# Substitutions in a nanobody against a bacterial DUF302 protein

A glutamine near the end of a helix offers a binder two things to hold: its side chain and its backbone. It belongs to our target, a bacterial DUF302 domain-containing protein, and sits among charged residues, close to a strand and a helix bearing aromatic side chains. All structures and binding effects described here are computed, and none is measured.

Target sequence: MNYYFSTTLKNSSFEDVKEKVTEALKQEGFGVLTNIDVKATLKKKIDVDFRPYEILGACNPHFAHKALLAEDKIGIMLPCNVIVEEVKNGDIIVSAVDPIASMGAVENNSLEDIAKEVQQKLKRVIDSL

Starting nanobody (VHH): QLQLVESGGGLVQPGGSLRLSCEASGSIDSSHLMAWYRQAPGKQRELVAWIDGSGDPGYADSVKGRFTISRDNAKNTVYLQMNSLRPEDTAIYYCAAVELYPGEFEVHWGKGTPVTVSS

Backbone model:
């Protein structure tokens, strides 16, 4: 089982793809609550150069709330991460977590339907890019 | 500032139906996660139903199968069709719009419309 969905965008800028991903997430009810600019962080903290790579923490507040009511420790698996990265040939790769795979160690049947709905939505986000 | 105005509440007998409407003062679009909440006296406000920009609805278990949420973005309006009403559905019903901006969600609340289910 792969733990993510992924797509490659050619002839697109890193910043344009971040905007496109953010809009696609909003259509499925996910807002980006957190982000880690990995390139900027590594340069600032340890003075190394890294490719454009950003981790977006996507959250649908209603699914998050239902999951937390069903499993109080599930917050260690939240939010749903989506990454955007630029590779050497200039292509942009977008990858979103598969929540069925990420929650595989959590034995709670109440999460199964939530994880399936989130999975379908994140797959649609990736497929719409 | 987005303002939300609910209407359609009232007194209804058990087993009856009501349709709530929520009209927004500005455009609502795919970036707005629309929802209905309710608050009964002495209880916390609870989520009843939501609908995202793709049109996918979600429901609290207590209302699933009896309530239907829908949205008409062209009219800036969200509806809640409430069927098979029970006394425990008695509450003030609030419309909410969650703006899914990066970093921090902004939530706009309506003033509420009271619903009483009583014989």
């Amino acid at each position: 089982m792969n733990y993510y969905f992924s797509t490659t965008l050619k002839n697109s800028s890193f910043e344009d793809v971040k905007e496109k991903v953010t809009e696609a997430l909003k259509q499925e009810g996910f807002g980006v609550l957190t982000n880690i600019d990995v390139k900027a962080t590594l340069k600032k903290k340890i003075d190394v150069d890294f490719r454009p790579y950003e981790i977006l923490g996507a959250c649908n507040p209603h699914f998050a709330h239902k999951a937390l009511l069903a499993e109080d420790k599930i917050g260690i698996m939240l939010p749903c991460n989506v990454i955007v990265e630029e590779v050497k040939n200039g292509d942009i790769i977008v990858s979103a977590v598969d929540p069925i795979a990420s929650m595989g160690a959590v034995e709670n049947n109440s999460l199964e339907d939530i994880a399936k709905e989130v999975q379908q939505k994140l797959k649609r986000v990736i497929d719409s890019l | 500032q987005l303002q939300l105005v609910e209407s359609g509440g009232g007194l209804v007998q058990p087993g009856g139906s009501l349709r709530l409407s929520c009209e927004a003062s500005g455009s609502i679009d795919s970036s707005h996660l629309m929802a209905w909440y309710r608050q009964a006296p002495g209880k916390q406000r609870e989520l009843v139903a939501w609908i995202d920009g793709s049109g996918d609805p979600g429901y609290a278990d207590s209302v699933k199968g009896r309530f239907t949420i829908s949205r008409d973005n062209a009219k800036n309006t969200v509806y809640l069709q409430m069927n098979s009403l029970r006394p425990e559905d008695t509450a003030i019903y609030y419309c909410a719009a969650v703006e899914l901006y990066p970093g921090e969600f902004e939530v706009h609340w309506g003033k509420g419309t009271p619903v009483t289910v009583s014989s």

Numbering runs sequentially along each chain, rather than by an antibody scheme.

In the starting model, the binder's CDR1 and CDR2 loops meet that glutamine, Q27, and CDR2 also reaches target E28, K121 and R124. CDR3 lies along target G31 to L33, while binder L33, L47 and W50 gather around target H62. This nanobody is the first lead.

## S30→K

The predicted effect of S30→K on binding is neutral. In CDR1, serine rests against target Q27, and lysine does the same. The added length and positive charge find no new partner, and S30 stays.

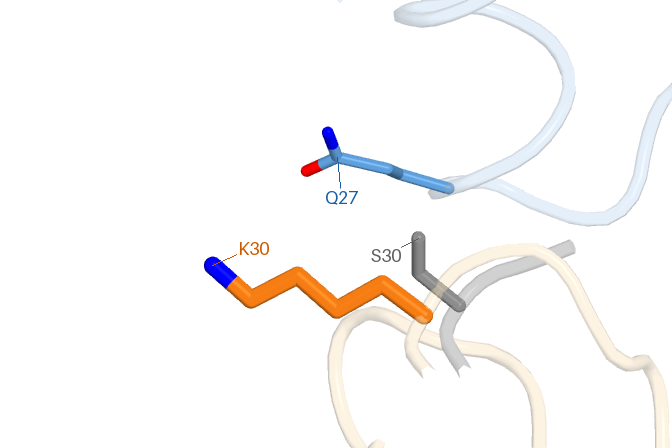
S30→K beside target Q27, with the old side chain in gray, the new one in orange and target residues in blue. These views use one predicted model apiece and draw its polar contacts as dashes; the text counts only contacts that most of the models share.

## G103→Y

For G103→Y, predicted binding moves downward. This CDR3 glycine makes a backbone-to-backbone hydrogen bond with target V32, while the tyrosine variant cannot be placed reliably. A ring may be too bulky where two backbones approach so closely.

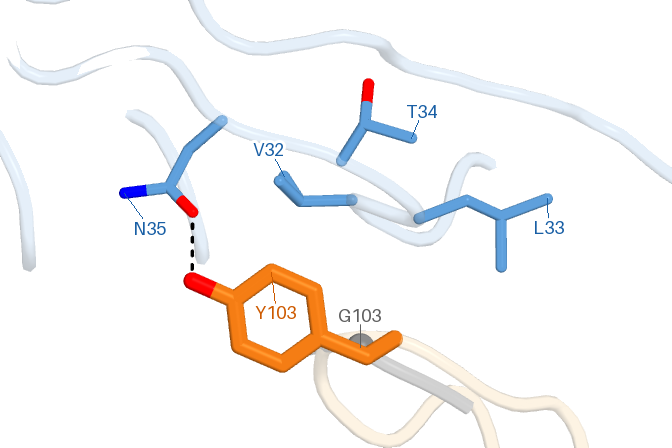
G103→Y with target V32, L33, T34 and N35.

## L33→E

The L33→E variant's predicted affinity decreases. The binder's CDR1 leucine sits against target P61 and H62, and with glutamate no dependable binding arrangement emerges. Those rings probably suit a hydrophobic neighbor better than a charge that must shed water, so leucine stays.

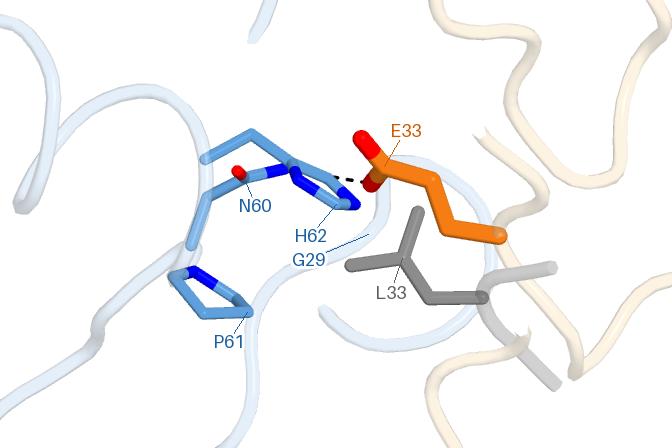
Binder L33→E with target G29, N60, P61 and H62.

## D52→P

The modelled interface for D52→P is likely better than that of the current lead. The CDR2 aspartate forms a salt bridge with target K121 but also presses against the like-charged E28. Proline keeps the E28 contact without the charge.

Elsewhere, binder S30, S31 and S54 gain hydrogen bonds to target E23, K26 and Q27, respectively. Binder D56 loses both its closeness to E28 and its salt bridge with K121, and binder F105 leaves target P61. Less repulsion and a stiffer loop plausibly outweigh the losses. P52 is carried forward.

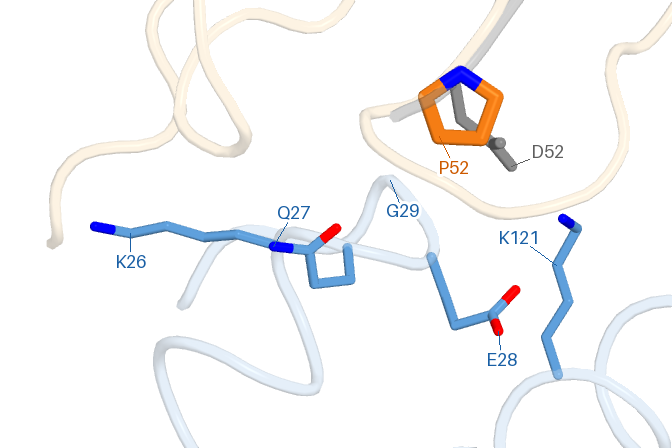
D52→P with target K26, Q27, E28, G29 and K121.

## S30→D

S30→D is predicted to strongly disfavor complex formation. In the current lead, S30 hydrogen-bonds to target E23 as well as touching Q27. The aspartate variant has no trustworthy placement, possibly because it sets one carboxylate against another. Serine is retained.

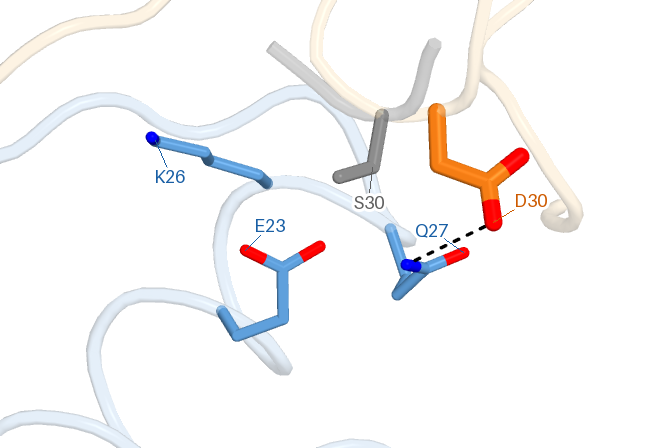
S30→D with target E23, K26 and Q27.

## G103→W

The computed verdict on G103→W is strongly unfavorable. Glycine supports the backbone bond to target V32, whereas tryptophan leaves the complex uncertain. As with tyrosine, crowding beside the target strand is a reasonable inference, and the lead is unchanged.

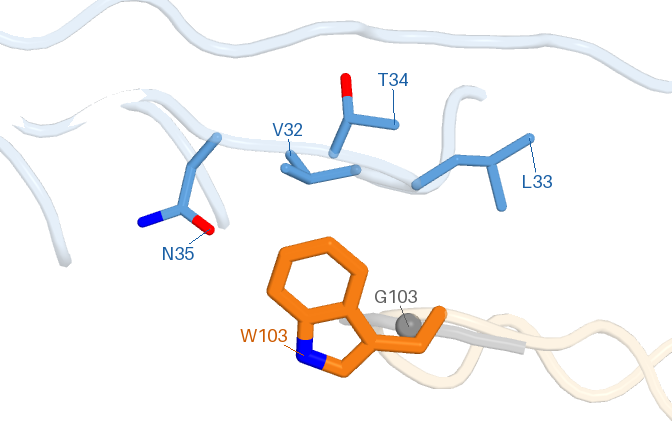
G103→W with target V32, L33, T34 and N35.

## W50→T

With W50→T, expected binding heads sharply downward. The CDR2 tryptophan lies against target H62 and F63, and the threonine variant yields no convincing bound model. A small, branched side chain probably cannot cover these rings as the broad indole does, so W50 stays.

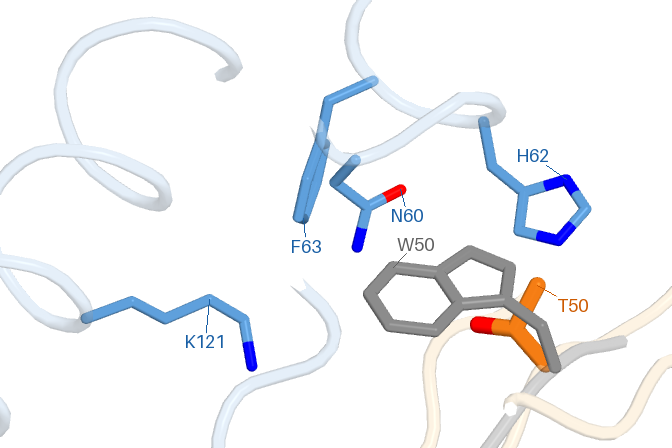
W50→T with target N60, H62, F63 and K121.

## G53→Y

The G53→Y variant's computed affinity increases. Glycine in this CDR2 position only grazes target K26 and Q27, while tyrosine settles against Q27. Binder W50 also gains contact with target K121, although binder G55 loses a backbone hydrogen bond to Q27. Covering more of the glutamine may account for the gain, and Y53 joins the lead.

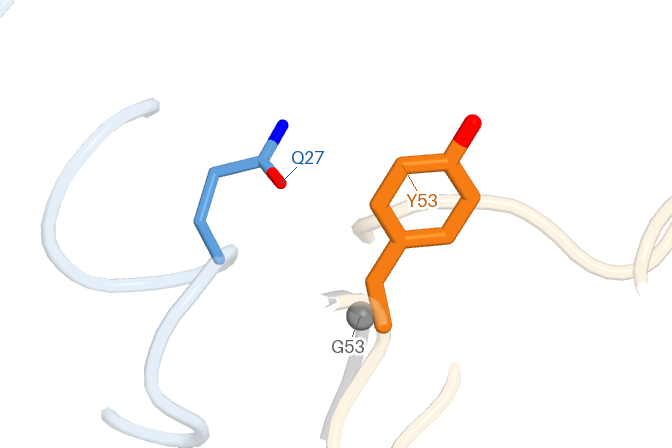
G53→Y with target Q27.

## G55→N

G55→N likely gives a better modelled interface than the current lead. The CDR2 glycine lightly brushes target E28 and K121, and asparagine makes no persistent target contact. The contacts do not explain the improvement. N55 is carried forward.

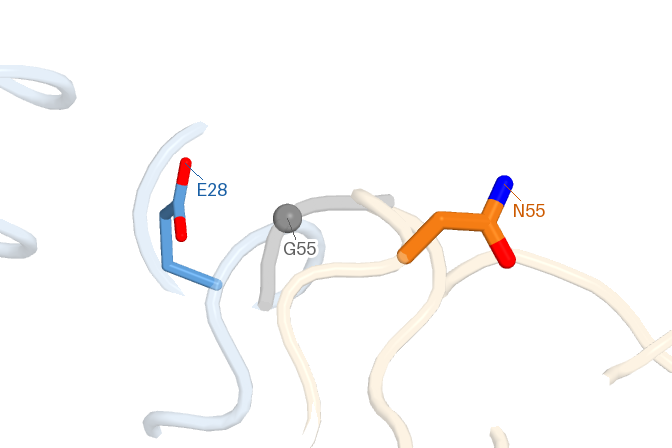
G55→N with target E28.

## P52→S

P52→S is expected to work heavily against complex formation. Serine keeps proline's contact with target E28 and even adds a hydrogen bond to the backbone of Q27. However, binder S54 loses its hydrogen bond to E28, and binder D56 its backbone hydrogen bond to target K121.

Proline, which stays, now outranks both aspartate and an uncharged replacement. This suggests that its ring helps shape CDR2, beyond simply removing a charge.

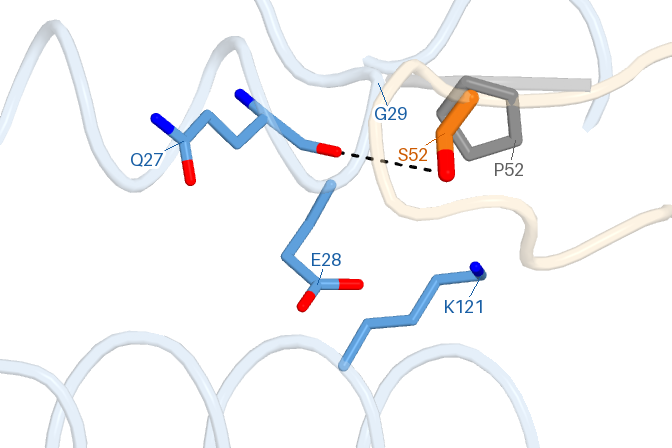
P52→S with target Q27, E28, G29 and K121.

## D56→W

For D56→W, the predicted effect on binding is very unfavorable. In the current lead, this CDR2 aspartate lies near target E28 but forms salt bridges with K121 and R124. It also rests on R124 and makes a backbone hydrogen bond to K121. The tryptophan variant cannot be positioned with confidence. Lost charge pairing and added bulk could both contribute, and D56 stays.

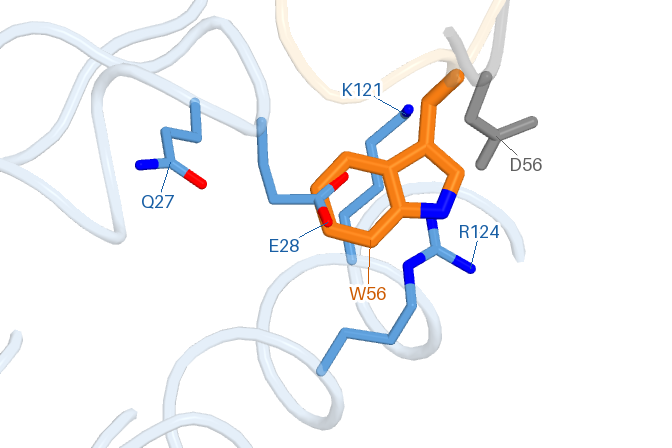
D56→W laid onto the earlier design's pose, with target Q27, E28, K121 and R124.

## G103→T

The predicted direction for G103→T is downward. Glycine's backbone bond to target V32 gives way to a glancing contact. Binder S31 also loses its hydrogen bond to target K26, and binder Y37 its contact with target H62. Even a modest side chain seems to disturb the backbone pairing, so glycine remains.

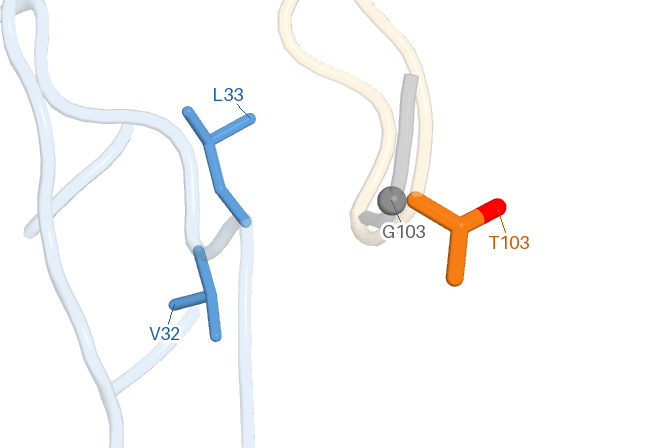
G103→T with target V32 and L33.

## S30→Q

The S30→Q variant's expected affinity decreases. Glutamine preserves the hydrogen bond to target E23 but gives up the contact with Q27. Serine, which is kept, appears to have the reach to do both. The earlier lysine variant retained Q27 and was neutral, though in a different background.

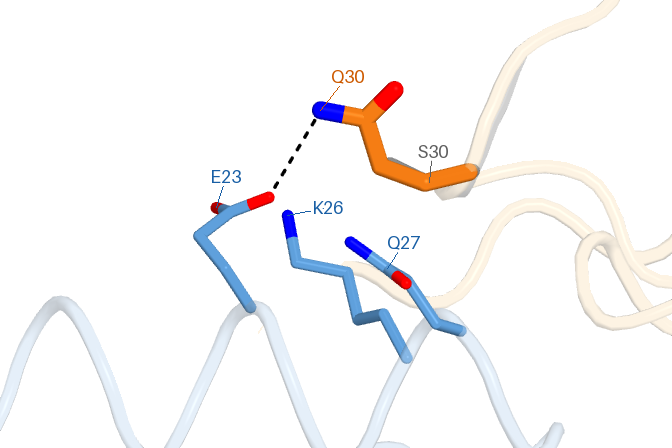
S30→Q with target E23, K26 and Q27.

## Y101→G

The computed interface for Y101→G likely improves on the current lead. At this CDR3 position, tyrosine and glycine alike make only marginal contact with target V32, and binder S31 loses its hydrogen bond to target K26. These contacts leave the gain unexplained, though extra flexibility might help the loop settle. G101 is carried forward.

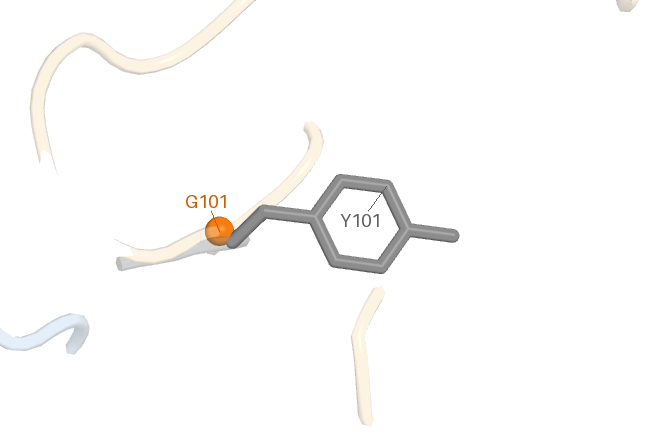
Y101→G, with no target residue close enough to be drawn.

## D56→Q

D56→Q is predicted to disfavor complex formation. Glutamine keeps the backbone hydrogen bond to target K121 and leans on R124, but both salt bridges disappear. Escaping the repulsion from target E28 apparently does not compensate. Together with the tryptophan result, this points to the value of a negative charge here, and D56 stays.

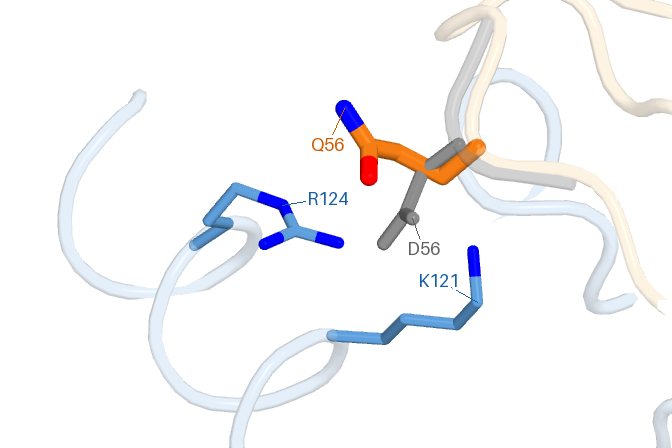
D56→Q with target K121 and R124.

## D52→P/G53→Y/G55→N/Y101→G

The best design of the series carries D52→P/G53→Y/G55→N/Y101→G, and its predicted binding ranks far above that of the starting nanobody. Its interface is modelled with confidence.

Final sequence: QLQLVESGGGLVQPGGSLRLSCEASGSIDSSHLMAWYRQAPGKQRELVAWIPYSNDPGYADSVKGRFTISRDNAKNTVYLQMNSLRPEDTAIYYCAAVELGPGEFEVHWGKGTPVTVSS

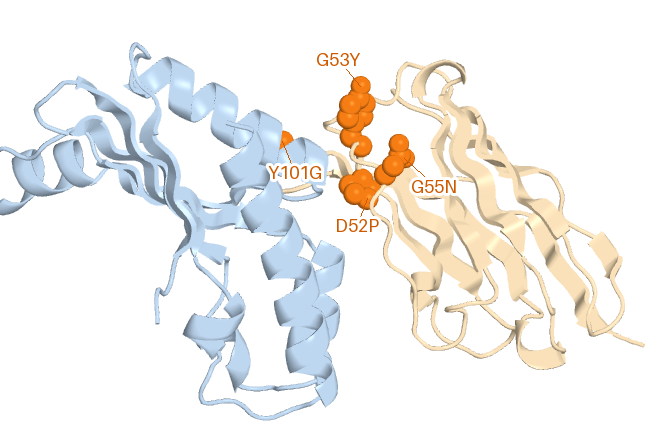
The whole final complex, with the target in pale blue, the binder in pale orange and side chains that differ from the start as orange spheres.

## What this target wants from a binder

Around target Q27 and E28, the predictions favor a rigid, uncharged proline at binder position 52 and a tyrosine at 53 to cover the glutamine. They favor a small hydroxyl at binder 30, bonding to target E23 while touching Q27, and an aspartate at binder 56 to pair with target K121 and R124.

Against target P61, H62 and F63, the models prefer the hydrophobic surfaces of binder L33 and W50. Along the target strand, they prefer glycine at binder 103 for backbone pairing with V32. Binder L100 and F105 add packing nearby, and binder S54 hydrogen-bonds to target Q27 and E28, although no design tests these positions. Binder N55 and G101 are favored for reasons their contacts do not reveal.

On the binder, the predictions argue against acidic residues at 30 or 33, glutamine at 30, aspartate or serine at 52, shrinking W50, removing the charge at 56, and bulky or branched side chains at 103.